Q: The target is a DUF4180 domain-containing protein from Bacteroidota: MKEKTIISHKNDGLTFLEIRSEEQFINNVQDVPDLFGELYGQYYDGIILYERNITPDFFDLQTKLAGEILQKFSNYRIRLVIVGDWSKYTSRSLEAFICESNRGKTVNFSSSPTEALELLSRIN

The starting nanobody, numbered sequentially like the target, is: EVQLVESGGGLVQPGRSLTLSCAASGFTLEFSISGWYRQAPGKQRELVAAIVDSSTHYADSVKGRFTISRDNAKNSIYLQMNSLRPEDTALYYCAAGLGGRRGPYWGQGTQVTVSS

Modelled complex:
């Protein structure tokens, strides 16, 4: 069984955990609190995930999975950045969803881990 | 006012059981990451068990012996401790917080002593 690699990033008094894995480990809504519990022994304000680790159903808005997952992050007040290649998605509803999410600070979509860290550090 | 109040600690013989309780007031545990920590003399405080939604997590040293649970109606969490060993002797703390942090809210602790 392959384990997740967790990389801690500290910036301006905040801590973010970058989760690296070769596996798709976010497959349904319940996997989110499972992840939160797995990380509970560590101090963090947010999580950086990769597109490849999340079920493609997340990016099909008809499944409603994206909204449910983001609600978990909002409920527990944990910030999320998802790193991926967003240019390959041509759905107008998904583009609008990503754009609207990127106007806030709870869940953001980023094209690289470097951009993800820059987004997380622009609190003001 | 935010409070966490533990109860249920005591002196017990090896192999026996105890149930710890933690009642929260001033916030709700349902959308909080909460759990139990313990600290033995001269050691660092360590995570024992955590509960997030319906997901539970345990330190390797207690897996299969301890069970954490939450009762949302009573705004409380519990730690059922079975097959107690002398190495489980510690001050046990309830902790809870928002945002994935080890809780900013701590109880005062309840002592568990496992001795012949």
């Amino acid at each position: 069984m392959k384990e997740k690699t967790i990389i801690s990033h500290k910036n301006d008094g905040l801590t973010f955990l970058e989760i690296r894995s070769e596996e798709q480990f976010i497959n349904n809504v319940q996997d989110v609190p499972d992840l939160f519990g797995e990380l509970y022994g560590q101090y963090y304000d947010g999580i950086i995930l990769y597109e490849r680790n999340i079920t493609p159903d997340f990016f099909d808005l008809q499944t409603k999975l994206a909204g449910e997952i983001l609600q978990k992050f909002s409920n527990y007040r944990i910030r999320l950045v998802i790193v991926g290649d967003w240019s390959k998605y041509t759905s107008r509803s998904l583009e609008a969803f990503i754009c609207e999410s990127n106007r806030g600070k709870t869940v953001n979509f980023s094209s690289s881990p470097t951009e993800a860290l820059e987004l997380l550090s622009r609190i003001n | 006012e935010v409070q966490l109040v533990e109860s249920g600690g005591g002196l017990v013989q090896p192999g026996r059981s105890l149930t710890l309780s933690c009642a929260a007031s001033g916030f709700t545990l349902e959308f909080s990451i909460s759990g139990w920590y313990r600290q033995a003399p001269g050691k660092q405080r360590e995570l024992v068990a955590a509960i997030v939604d319906s997901s539970t997590h345990y330190a390797d040293s207690v897996k299969g012996r301890f069970t954490i649970s939450r009762d949302n109606a009573k705004n409380s969490i519990y730690l059922q401790m079975n097959s107690l060993r002398p190495e489980d002797t510690a001050l046990y703390y309830c902790a809870a917080g928002l945002g994935g942090r080890r809780g900013p809210y701590w109880g005062q602790g309840t002592q568990v002593t496992v001795s012949s």

A: Every structure and outcome here is a computed prediction, not a measurement.

Q: Round 1, Ile33Met/Ser54Glu in the binder: keep or toss?

A: Toss; predicted binding worsens. Binder Ile33 originally rests against target Phe36, Tyr40 and Tyr76, while binder Ser54 hydrogen-bonds to target Gln30. The variant cannot be placed reliably, so contacts cannot single out either mutation.

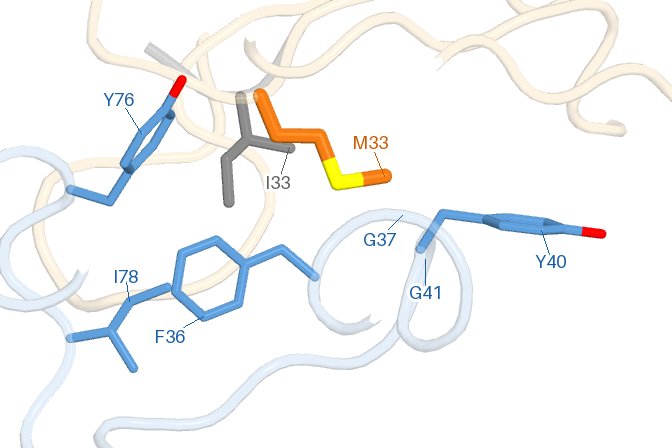
Ile33Met near target Phe36, Tyr40 and Tyr76, with the old side chain gray, the new one orange and target residues blue. Throughout, dashed lines are the polar contacts of just the one model drawn; the description keeps to bonds found in a majority of the models.

Q: Explain what Gly97Arg/Gly103Ala does.

A: It leaves modelled binding about unchanged, so the starting design stays. Neither glycine holds a steady contact, and the new arginine and alanine only graze target Tyr44 and Tyr43, respectively.

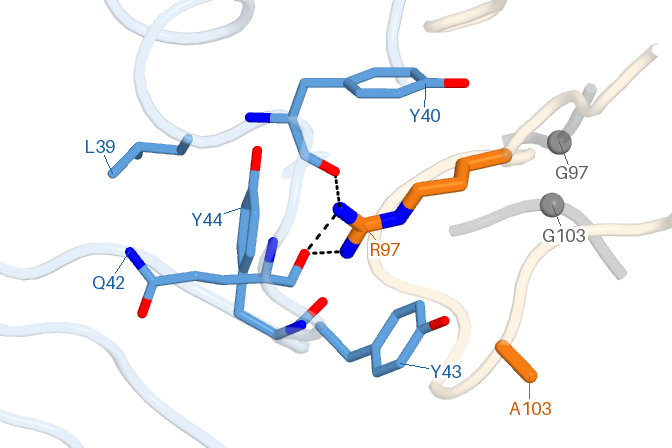
Gly97Arg/Gly103Ala near target Tyr43 and Tyr44.

Q: Is Ser34Asp/Gly97Arg an improvement or a regression?

A: A predicted improvement, and it becomes the incumbent. Binder Arg97 now lies against target Tyr44 and hydrogen-bonds to its backbone. Binder Phe31 also reaches target Tyr76, and binder His57 bonds to target Asp34's backbone. Binder position 34 only brushes target Tyr40 before and after, so any contribution from it may be indirect.

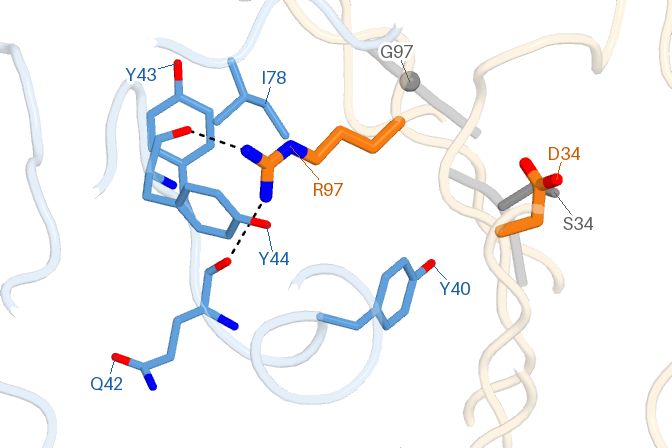
Ser34Asp/Gly97Arg near target Tyr40 and Tyr44.

Q: Would Asp34Ser/His57Asn be a gain or a loss?

A: A computed loss. Binder His57, in CDR2, spans target Asp34, Gly37 and Glu38; the smaller asparagine reaches only Gly37 and loses the backbone hydrogen bond. That plausibly hurts, though the reversion to serine may contribute.

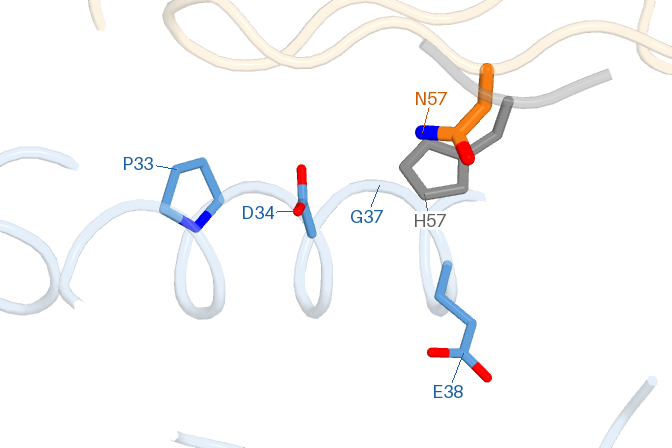
His57Asn near target Asp34, Gly37 and Glu38.

Q: Ser55Thr/His57Gln: keep or toss?

A: Toss; binding is expected to weaken. Threonine preserves serine's hydrogen bond to target Asp34 but loses target Pro33, and glutamine touches only target Gly37. Both amides tried at binder position 57 cover less than histidine's ring, though neither appears alone.

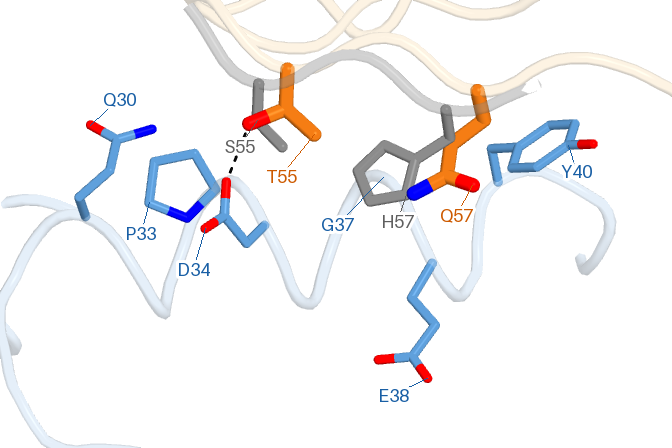
Ser55Thr/His57Gln near target Pro33, Asp34 and Gly37.

Q: What does Gly100Ser/Arg102Lys do in round 6?

A: It impairs predicted binding. In CDR3, Gly100 bonds backbone to backbone with target Arg77; serine instead touches target Asp45. Lysine avoids binder Arg102's like-charge approach to that arginine but finds no steady partner. Glycine's flexibility may help this loop fit.

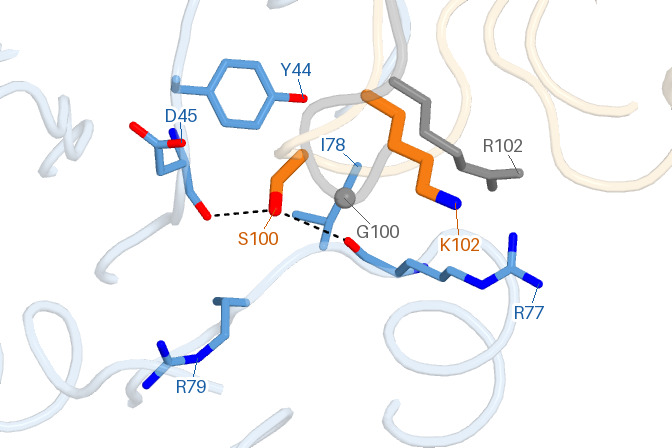
Gly100Ser/Arg102Lys near target Asp45 and Arg77.

Q: Is Arg97Met an improvement or a regression over the incumbent?

A: Neither; it is predicted to perform on par, and arginine stays. Methionine still leans on target Tyr44 without the backbone hydrogen bond, while binder Pro104 gains target Tyr43. Neither that bond nor the positive charge seems essential.

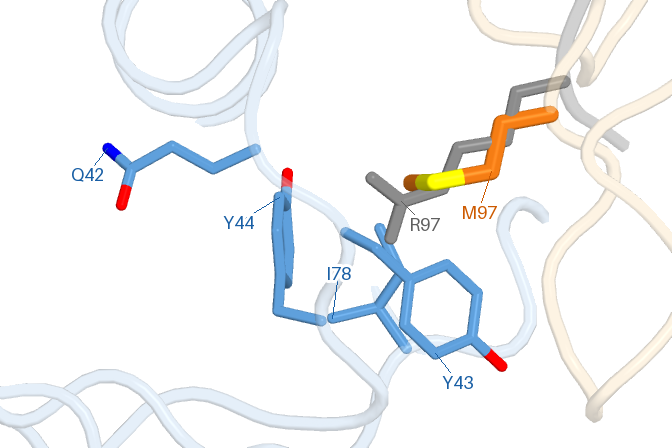
Arg97Met near target Tyr43 and Tyr44.

Q: Would Ser32Trp/Ala95Gly be a gain or a loss?

A: A modelled loss. Despite its bulk, tryptophan only skims target Tyr76, as serine does. Binder position 95 loses its backbone hydrogen bond with target Tyr40, and binder Ile33 leaves target Phe36. Glycine may loosen the base of CDR3, though either mutation could be responsible.

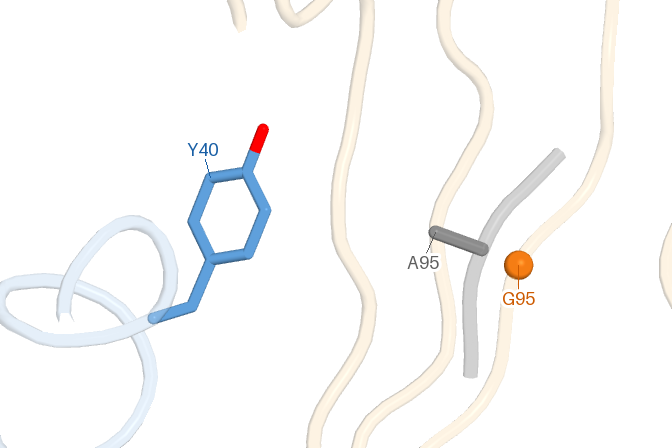
Ala95Gly near target Tyr40.

Q: Ile33Asn: keep or toss?

A: Toss; predicted binding worsens sharply. No dependable bound arrangement emerges. Isoleucine sits among target Phe36, Tyr40 and Tyr76, and this aromatic patch probably offers a polar amide little compensation for shedding its water.

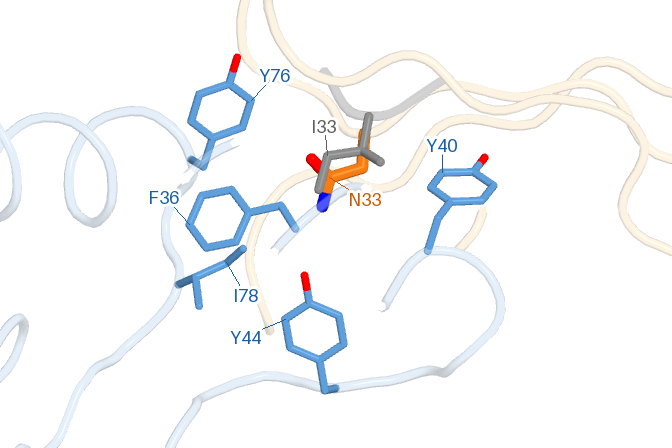
Ile33Asn near target Phe36, Tyr40 and Tyr76.

Q: Explain what Ile33Leu/Arg97Gly does.

A: It impairs computed binding. Leucine retains target Phe36 and Tyr76 but misses Tyr40, and glycine gives up target Tyr44. Shape may matter alongside hydrophobicity at binder position 33, although the two effects are entangled.

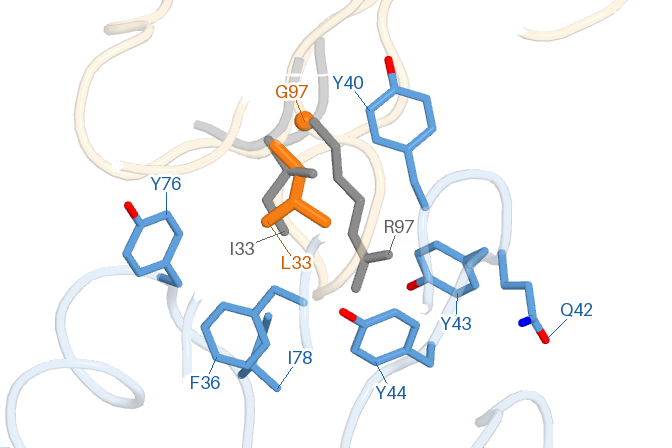
Ile33Leu/Arg97Gly near target Phe36, Tyr40, Tyr44 and Tyr76.

Q: In round 11, is Ser54Leu/Ser55Gly an improvement or a regression?

A: A predicted regression. These CDR2 serines hydrogen-bond to target Gln30 and Asp34, respectively. Their replacements lack hydroxyls and make only glancing contact, suggesting that this polar edge suits small hydrogen-bonding side chains.

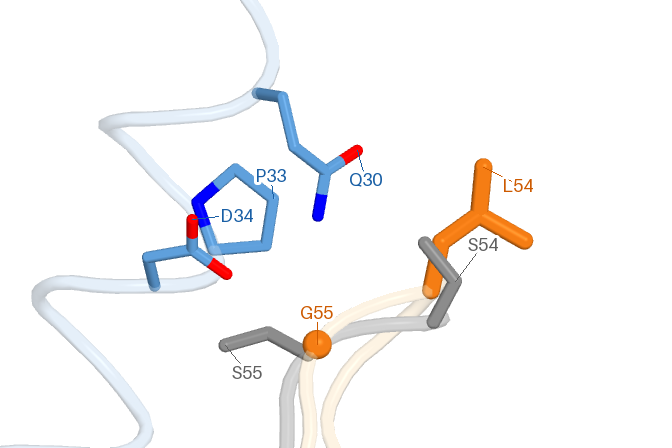
Ser54Leu/Ser55Gly near target Gln30, Pro33 and Asp34.

Q: Would Ile33Met alone be a gain or a loss?

A: A predicted gain, and it carries forward. Methionine meets target Phe36, Tyr40 and Tyr76 just as isoleucine does, but its flexible, sulfur-bearing chain may fit the rings better. Meanwhile, binder Arg97 shifts from target Tyr44 to Tyr40. This casts suspicion on Ser54Glu in round 1, though the background differs.

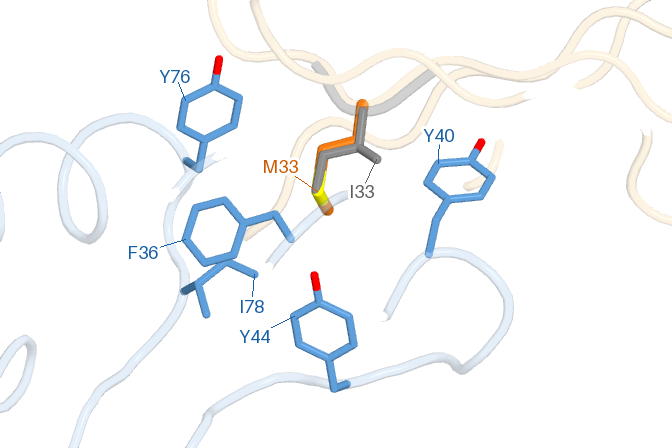
Ile33Met near target Phe36, Tyr40 and Tyr76.

Q: Phe31Asp/Arg97Gly: keep or toss?

A: Toss; expected binding falls steeply. The variant has no trustworthy placement. In the incumbent, Phe31 covers target Asn75 and Tyr76, while binder Arg97 meets target Tyr40 and Tyr43. Trading an aromatic ring for a charge is a plausible cause, but is not isolated.

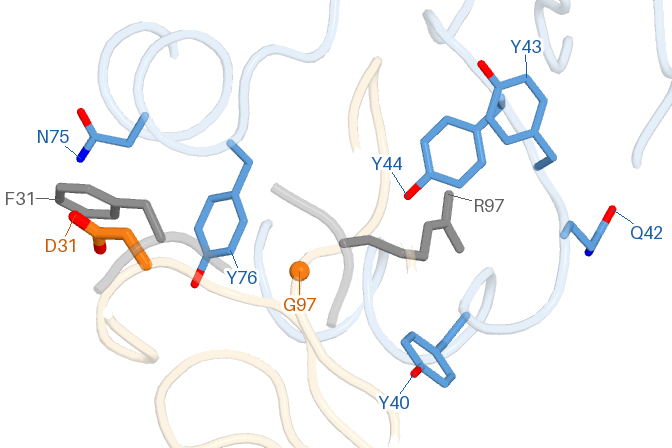
Phe31Asp/Arg97Gly near target Tyr40, Tyr43, Asn75 and Tyr76.

Q: What does Gly35Glu/Arg102Lys do?

A: It greatly impairs modelled binding. Glycine's backbone hydrogen bond with target Tyr40 gives way to a glutamate bond to target Gly41's backbone. Binder Met33 and Tyr37 both lose target Tyr40, suggesting that the added bulk disrupts this cluster. Lysine, like the arginine it replaces, sits near positively charged target Arg77.

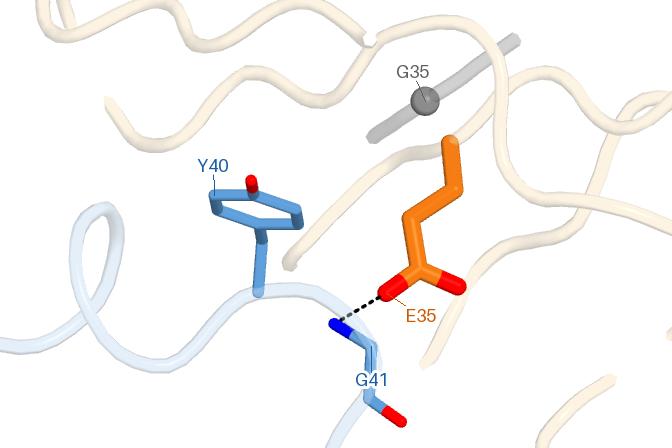
Gly35Glu near target Tyr40 and Gly41.

Q: Is Phe31Tyr an improvement or a regression?

A: Neither; predicted binding is comparable, so phenylalanine stays. Both rings rest on target Asn75 and Tyr76. Tyrosine adds a hydrogen bond to that asparagine, perhaps merely replacing one with water.

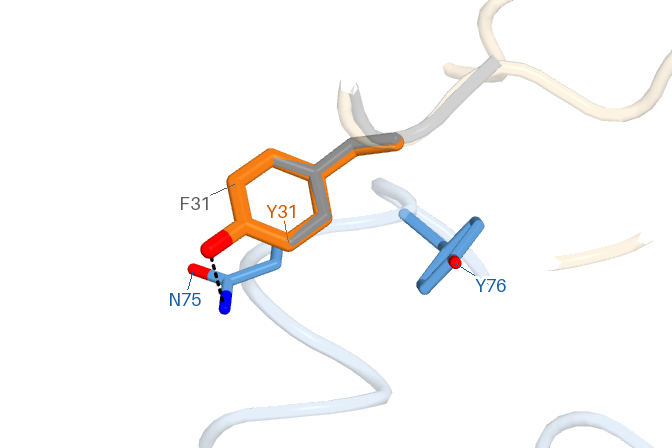
Phe31Tyr near target Asn75 and Tyr76.

Q: Would Ser54Pro/Gly100Gln be a gain or a loss?

A: A large computed loss. Proline forfeits the hydrogen bond to target Gln30 and may distort CDR2, since neighboring binder Asp53 loses its salt bridge to target Lys72. Glutamine trades glycine's faint contact with target Arg77 for contact with Asp45, and may share the blame.

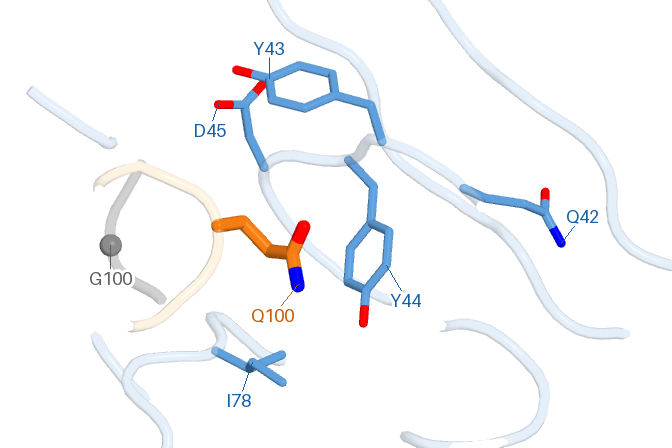
Gly100Gln near target Tyr44 and Asp45, with the old binder laid onto the new pose.

Q: Asp53Glu/Arg97Asp: keep or toss?

A: Keep; predicted binding improves. Glutamate preserves the salt bridge to target Lys72 and contact with Pro33. Perhaps through its longer reach, it also nestles against target Tyr76, with a side-chain hydrogen bond replacing a backbone one. Binder Asp97 drops arginine's contacts with target Tyr40 and Tyr43, while binder Arg101 gains a hydrogen bond to the latter. Neither mutation can claim sole credit.

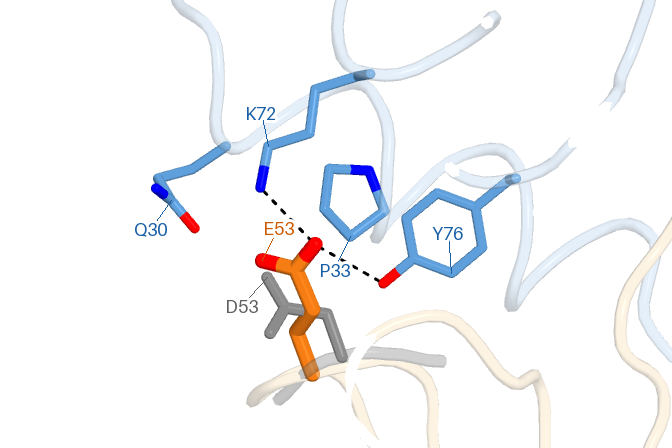
Asp53Glu near target Pro33, Lys72 and Tyr76.

Q: Which design is best overall?

A: The one carrying Ile33Met/Ser34Asp/Asp53Glu/Gly97Asp, predicted to bind far better than the start: EVQLVESGGGLVQPGRSLTLSCAASGFTLEFSMDGWYRQAPGKQRELVAAIVESSTHYADSVKGRFTISRDNAKNSIYLQMNSLRPEDTALYYCAADLGGRRGPYWGQGTQVTVSS

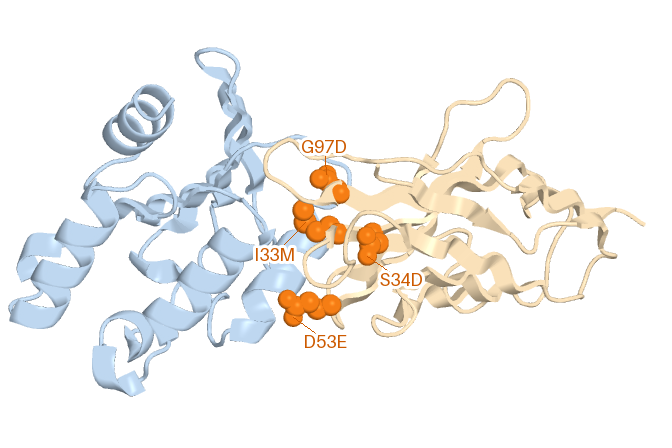
The final complex, with the target pale blue, the binder pale orange and side chains differing from the start as orange spheres.

Q: What does this target want from a binder?

A: The predictions favor hydrophobic cover for target Phe36, Tyr40 and Tyr76. On the binder, that means methionine at 33 and an aromatic ring at 31, supported by Tyr37, Leu47, Ala50 and Val52, with Gly35 apparently leaving room.

Around that core, they favor an acidic binder residue 53 facing target Lys72, serines at binder 54 and 55 near target Gln30 and Asp34, and binder His57 against target Gly37 and Glu38. Binder Gly100 pairs with target Arg77's backbone, and binder Arg101 forms a salt bridge with target Asp45. Binder position 97 appears tolerant.

Above all, they argue against polar asparagine at binder position 33. Less certainly, because these mutations come paired, they discourage charge at 31, bulk at 35 or 100, proline at 54 and amides at 57.